Mutating a minibinder against a DUF6924 domain-containing protein

The target is a DUF6924 domain-containing protein from Alphaproteobacteria.

Target sequence: MIPIDGDRTPLVRTDFSNDRAWERVIEAVSKPSVDGFLANLNPVNDHRYDNADPFKLAEEADANTNVALIVIADSRTMIEPQMPLLCVDPIPPGGQFRCIPAELWGVENNVSLANMDFSEFASAVEADGVFRGFQD

Starting binder sequence: RLTREERREELRRMLEEDPELAAAIEAAFDAALEETGDIEEALILLQREAQQSDDARVRDGAGFIYFQMRRFLR

Predicted starting complex, target first:
């Protein structure tokens, strides 16, 4: 079961092959935006979730928690230079998109505080499926 | 599980039912406005400071106010 930490959005580690890569993810998501904003995260670094299926995690979250968003650091996150995090909508019918750490604050703040829908970010991804911010 | 509309109503109700929390957020905004001299900069400062709080209600309440006020400015 994903642990609950108040209003914080879970950041679930699912690849345990490289601790240094995980540390880089944590460092990256902890860097404030230009306005000083942060994603409000609860990092979940538990081997129980090694190779966990995002669909199963979404089902668990929907059944057991009130979170509006799950963020997953998986093998692709750990390997790629831009560390694309997997954002998962736990509310059926679900949905997924990738987000770079520098833009996660906007996804997390807006979705968790009900200012924007998950789909608004999912529809704004670039051609490779990665959200890198809204075009200004 | 709460829909987005239910979550917004939950946040609104939290502030209505906790006048001490609402007053604390308002006072923090007023101080930020006095410091910055600009409503948009004051909202940014309020949200930045509130995100450092250990109190989930302060973080949620300030965040809700920030986004509500930003909608009226834009």
């Amino acid at each position: 079961m994903i642990p609950i930490d108040g209003d914080r959005t879970p950041l679930v580690r699912t690849d345990f092959s490289n601790d240094r890569a995980w540390e880089r993810v944590i460092e990256a998501v902890s860097k404030p935006s230009v306005d000083g904003f942060l994603a409000n995260l609860n990092p979940v670094n538990d081997h129980r979730y090694d190779n966990a299926d995002p669909f199963k995690l979404a089902e668990e979250a929907d059944a057991n928690t009130n979170v509006a968003l799950i963020v997953i650091a998986d093998s692709r996150t750990m390997i790629e230079p831009q560390m694309p995090l997997l954002c998962v909508d736990p509310i059926p019918p679900g949905g997924q998109f990738r987000c770079i750490p520098a833009e996660l604050w906007g996804v997390e703040n807006n979705v968790s505080l009900a200012n924007m829908d998950f789909s608004e970010f999912a529809s704004a991804v670039e051609a490779d499926g990665v959200f890198r911010g809204f075009q200004d | 599980r709460l829909t987005r509309e239910e979550r917004r109503e939950e946040l609104r109700r939290m502030l209505e039912e906790d006048p001490e929390l609402a007053a604390a957020i308002e006072a923090a905004f007023d101080a930020a406005l006095e410091e910055t001299g600009d409503i948009e900069e004051a909202l940014i400062l309020l949200q930045r400071e509130a995100q450092q709080s250990d109190d989930a209600r302060v973080r949620d309440g300030a965040g809700f106010i920030y986004f509500q006020m930003r909608r009226f400015l834009r």

All structures and binding outcomes here are computed predictions, and none has been checked by experiment.

1. What happens when the starting binder receives I to L at position 44? Prediction: The mutation is expected to reduce affinity. I44, in the binder's third helix, rests against target D35 and F37, and the leucine version has no reliable bound pose. The two side chains are alike in size and hydrophobicity, which suggests that the branching of isoleucine matters here. The starting design remains the incumbent, the best so far.

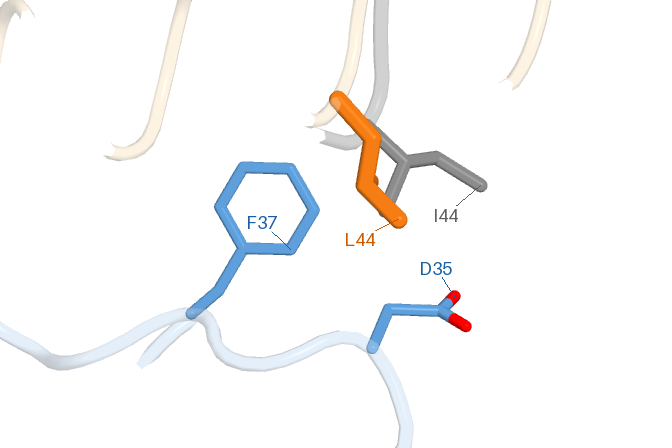
I to L at binder position 44 is shown beside target D35 and F37, with the old side chain gray, the new one orange and target residues blue. Dashes in these pictures mark polar contacts in a single prediction; only those that persist from model to model count as bonds in the text.

2. How does the binder respond to R to L at position 4 with R to N at position 59? Prediction: The pair is expected to reduce affinity and is dropped. Binder R4, in the first helix, lies against target A114, M116 and D117 and forms salt bridges with D117 and E120. Binder R59, in the fourth helix, pairs with target D7. Neutral replacements cannot make these bridges, which may explain why the candidate docks unconvincingly, though neither mutation is tested alone.

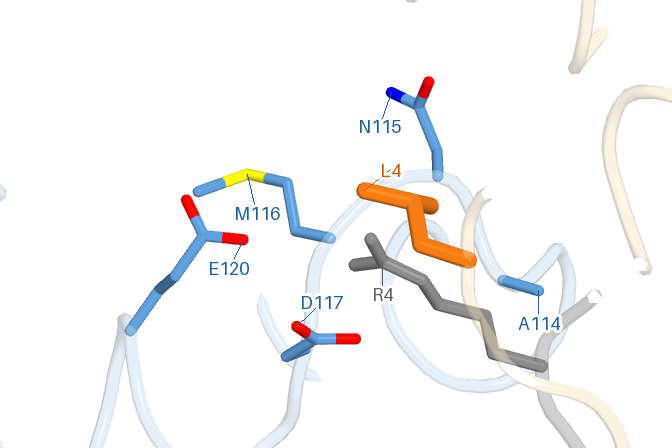
R to L at position 4 appears with target A114, M116, D117 and E120.

3. What follows from R to I at position 1 with F to S at position 67? Prediction: Reduced affinity is expected, so the incumbent stays. R1, in the binder's opening loop, forms a salt bridge with target D62 and hydrogen bonds to the backbone of N66 and V67. Binder F67, in the fourth helix, covers target N109, N110, L113 and N115. No dependable pose emerges, and the loss of either the polar bonds or the ring could be responsible.

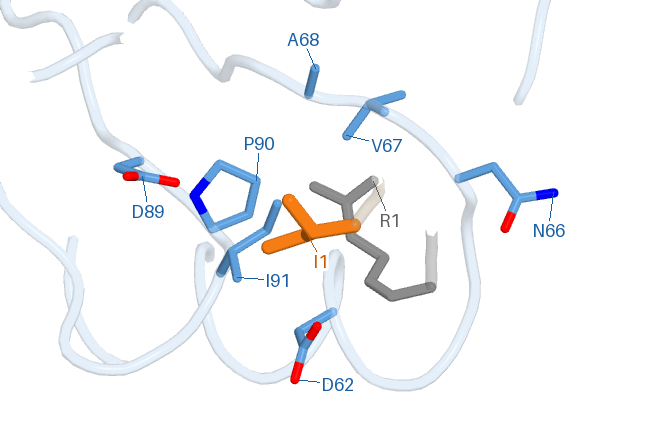
R to I at position 1 is overlaid on the earlier pose near target D62, N66, V67 and I91.

4. What is the effect of R to A at position 7? Prediction: This mutation is expected to reduce affinity greatly and is rejected. From the first helix, binder R7 donates a hydrogen bond to the backbone of target S112 and leans on A114. Alanine has neither the reach nor a side-chain donor, and the candidate's placement becomes uncertain, so R7 appears to be an anchor.

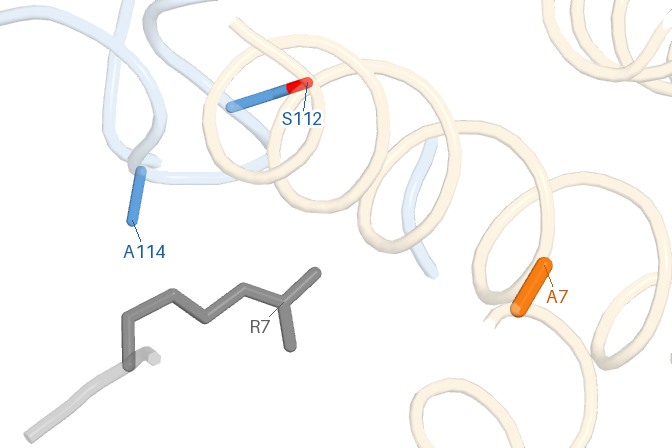
R to A at position 7 is overlaid on the earlier pose beside target S112 and A114.

5. What comes of A to R at position 56 with D to Q at position 60? Prediction: Affinity is expected to stay about the same, and the incumbent is retained. In the binder's fourth helix, R56 touches target D7 as the alanine does, without forming a salt bridge. Binder Q60 removes a negative charge close to D7 but only grazes target D7 and L113. The better charge match seems to count for little at this spot.

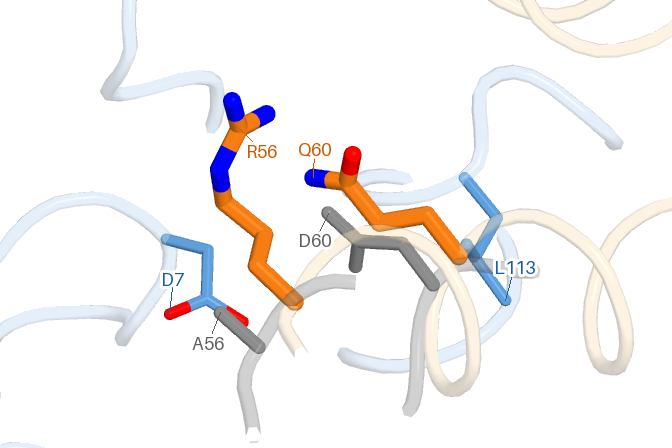
D to Q at position 60 and A to R at position 56 appear with target D7 and L113.

6. How does R to K at both positions 4 and 71 compare? Prediction: The pair is expected to enhance affinity, and this candidate becomes the incumbent. Binder K4 preserves the packing against target A114, M116 and D117 and the salt bridges to D117 and E120, so lysine appears to serve this acidic patch too. Binder K71, in the fourth helix, still hydrogen bonds to target N115 but loses the bond to its backbone. These contacts do not explain the gain.

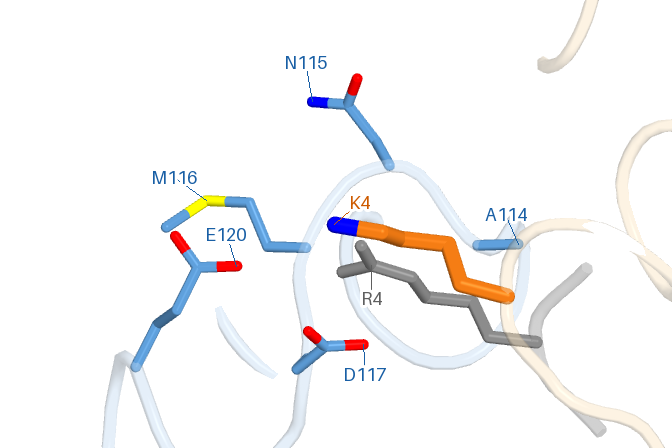
R to K at position 4 is drawn with target A114, M116, D117 and E120.

7. What results from I to E at position 44 with K to I at position 71? Prediction: A large reduction in affinity is expected, and both mutations are discarded. The candidate has no trustworthy docked structure. Glutamate would bring a negative charge beside target D35 and remove hydrophobic contact with F37, while isoleucine at position 71 cannot keep the hydrogen bond to target N115. Either or both may contribute.

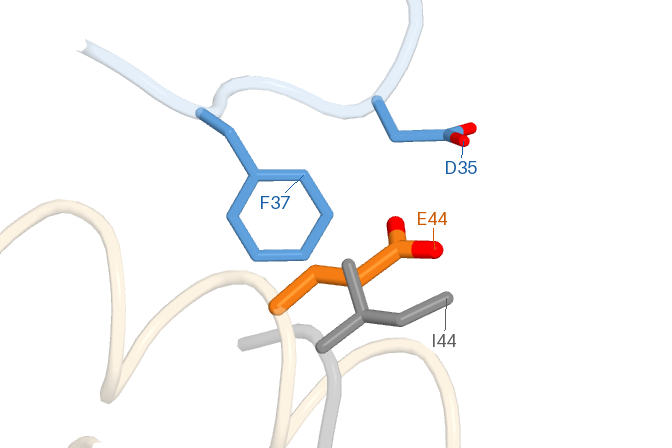
I to E at position 44 is shown next to target D35 and F37.

8. What does Y to W at position 66 do? Prediction: It is expected to reduce affinity sharply, leaving the incumbent in place. Y66, in the binder's fourth helix, sits against target F37. Tryptophan is also aromatic, yet the candidate cannot be placed reliably. A likely reading is that the larger ring system does not fit the available space.

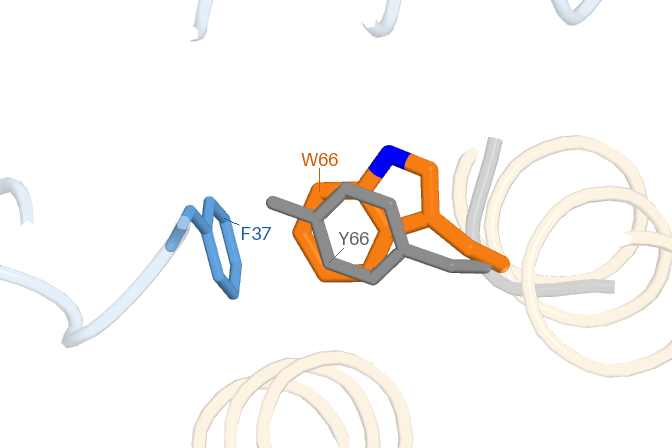
Y to W at position 66 is overlaid on the earlier pose beside target F37.

9. How does the binder fare with R to Y at position 1 and Q to V at position 52? Prediction: Together they are expected to reduce affinity, and neither is kept. In the incumbent, binder R1 hydrogen bonds to the backbone of target N66 and V67 and touches I91. Y1 lies against target I91 and P92 without those bonds. Binder position 52, in the third helix, only brushes target L38 with either residue. The lost bonds are a plausible cause, although valine's low helix propensity could also matter.

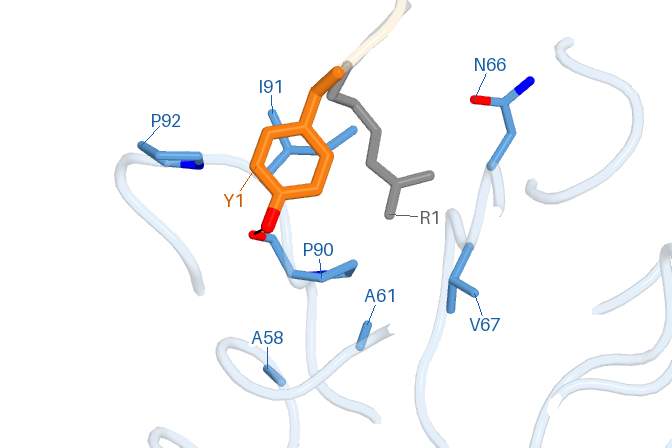
R to Y at position 1 appears among target N66, V67, I91 and P92.

10. What about R to L at position 1 with I to E at position 44? Prediction: This combination is expected to reduce affinity greatly and is set aside. No credible pose is found. Leucine cannot reproduce the hydrogen bonds from binder R1 to target N66 and V67. The glutamate, which would face target D35 and F37, is shared with candidate 7 and so is the stronger suspect, though neither candidate isolates it.

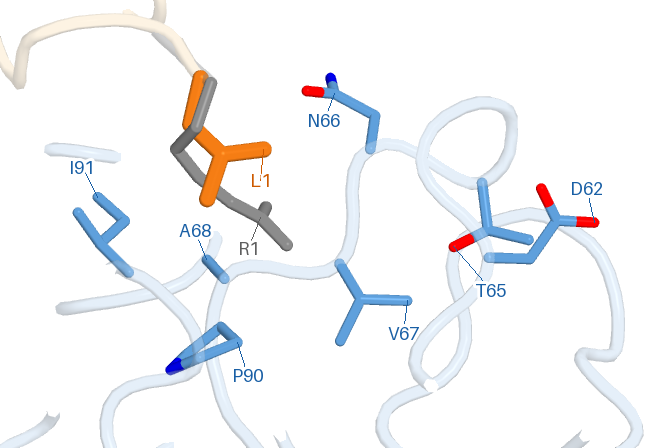
R to L at position 1 is drawn near target D62, N66, V67 and I91.

11. What happens with Q to F at position 47? Prediction: The mutation is expected to enhance affinity greatly, giving a new incumbent. In the binder's third helix, Q47 contacts only target F37, whereas F47 reaches F37, N109 and L113. Binder L11 also regains the contact with target L113 seen in the starting design. The ring probably fills space between the target's hydrophobic F37 and L113, burying more nonpolar surface than glutamine can.

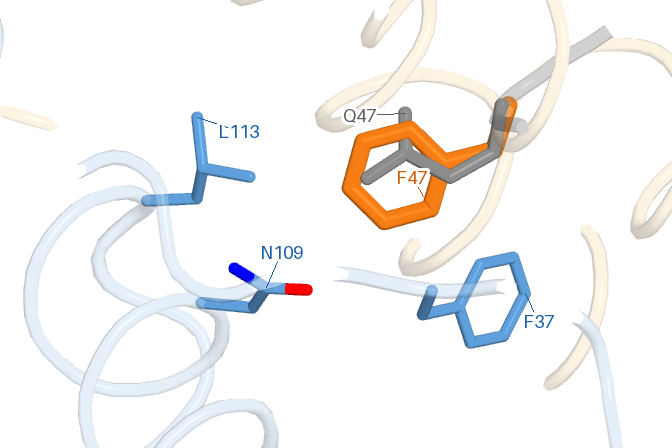
Q to F at position 47 is shown with target F37, N109 and L113.

12. What follows from R to T at position 8 with F to Q at position 67? Prediction: Affinity is expected to be much reduced, so the incumbent stands. Binder R8, in the first helix, hydrogen bonds to the backbone of target A114, which threonine is probably too short to reach. Glutamine removes the binder ring that covers target N109, N110, L113 and N115. The binding mode becomes uncertain, and the two effects cannot be separated.

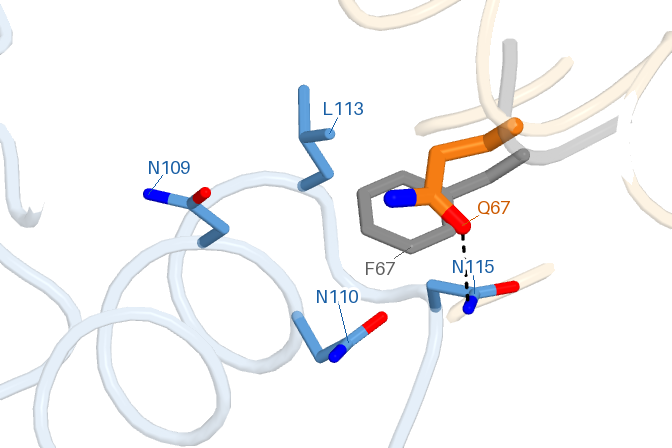
F to Q at position 67 appears with target N109, N110, L113 and N115.

13. What does I to E at position 44 do alone? Prediction: It is expected to reduce affinity steeply and is rejected. The incumbent's I44 lies against target D35 and F37, and with glutamate there is no convincing complex. This mutation is therefore enough for a large predicted loss, and it may well account for candidates 7 and 10. Repulsion from D35 is plausible, but neutral leucine also fares poorly, so shape seems to matter as well.

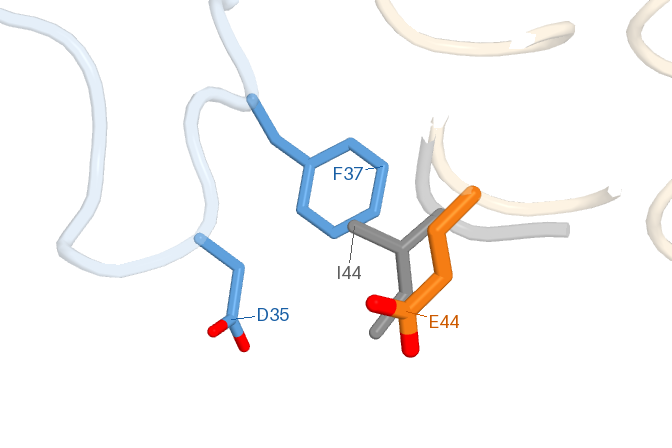
I to E at position 44 is drawn alongside target D35 and F37.

14. How does R to W at position 48 affect the binder? Prediction: A large reduction in affinity is expected, and the incumbent is unchanged. R48, in the binder's third helix, hydrogen bonds to the backbone of target D35 and rests on G36 and F37. The tryptophan candidate has no well-defined pose. Its rigid, bulky ring may crowd this target loop where a flexible arginine can adapt.

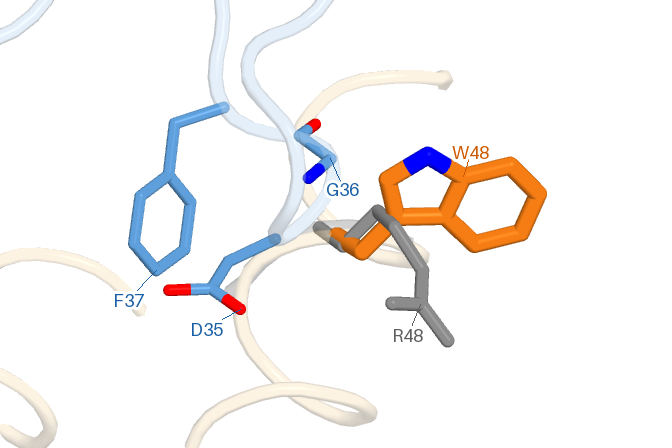
R to W at position 48 is shown beside target D35, G36 and F37.

15. What comes of R to S at position 1 with R to A at position 48? Prediction: Enhanced affinity is expected, and both mutations pass into the incumbent. Binder S1 replaces a salt bridge to target D62 with a hydrogen bond and also touches I91. Binder A48 keeps contact with target G36 and F37 while giving up the bond to D35. That bond thus seems dispensable, which supports crowding as the explanation for candidate 14. Neither mutation can be credited separately.

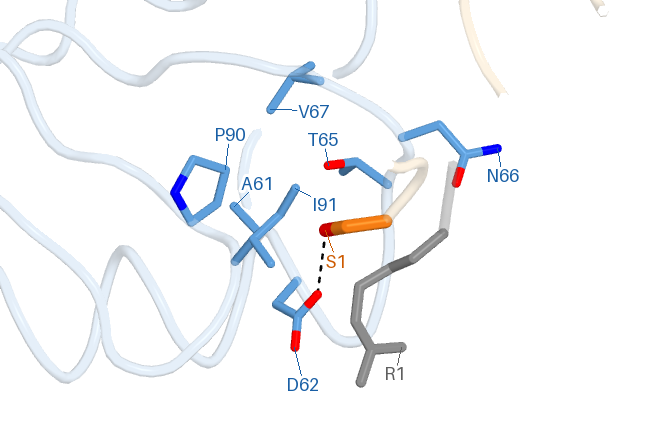
R to S at position 1 appears near target D62, N66 and I91.

16. What results from F to W at position 47 with Y to F at position 66? Prediction: The pair is expected to reduce affinity greatly and is not adopted. Binder W47 still meets target F37, N109 and L113 and adds a hydrogen bond to N109, while binder F66 stays against target F37. Elsewhere, binder R74 gains contact with target F134 and a salt bridge to D136, and binder K4 loses contact with target M116. The binder may have shifted, but the contacts do not account for so large a loss.

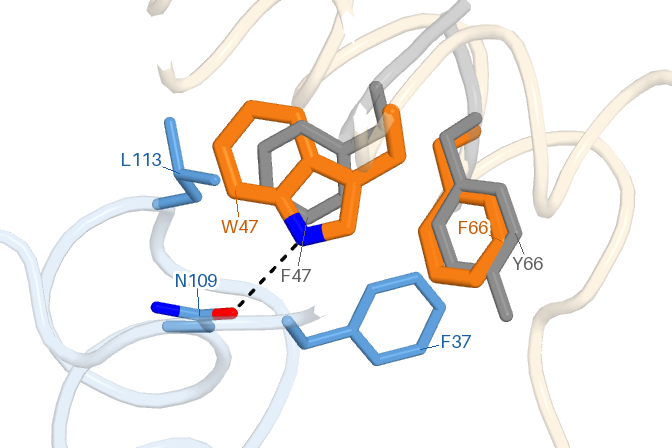
F to W at position 47 and Y to F at position 66 are drawn with target F37, N109 and L113.

The best design overall is candidate 15, which has a confidently modelled interface and is expected to have greatly enhanced affinity over the start. It carries R to S at position 1, R to K at positions 4 and 71, Q to F at position 47 and R to A at position 48.

Final binder sequence: SLTKEERREELRRMLEEDPELAAAIEAAFDAALEETGDIEEALILLFAEAQQSDDARVRDGAGFIYFQMRKFLR

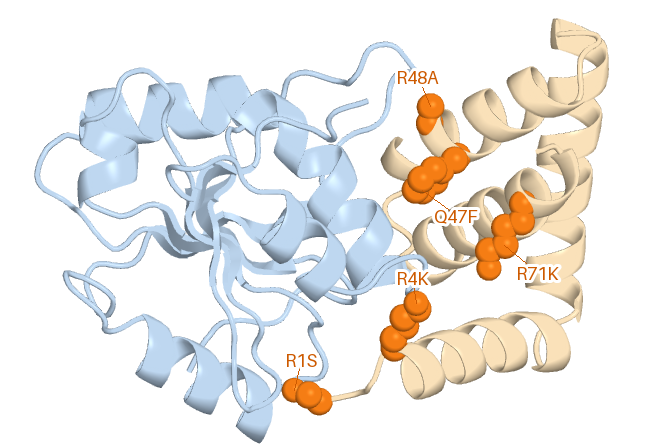
The whole final complex shows the target in pale blue and the binder in pale orange, with side chains that differ from the start as orange spheres.

The predictions favor a binder that fits closely around target F37 and L113. That means isoleucine at binder position 44, phenylalanine at 47 and tyrosine at 66, with L11 and F67 also contacting target L113. The phenylalanine at 47 is the only gain traced to a single mutation, and F67 is replaced only in pairs. Alanine suffices at binder position 48, against target G36 and F37.

Around this core, the predictions favor a positive side chain at binder position 4, facing target D117, and arginine at position 7 to reach the backbone of target S112. The best design also retains hydrogen bonds from binder R8 to target A114 and from binder Q51 to target L38 and N109, along with the salt bridge from binder R59 to target D7, though none is tested alone. Serine or arginine appears to suit position 1, near target D62.

The predictions disfavor glutamate or even leucine at binder position 44, alanine at 7, and tryptophan at 48 or 66, as well as tryptophan at 47 combined with phenylalanine at 66. Near target F37, they favor hydrophobic side chains of the right shape over sheer bulk.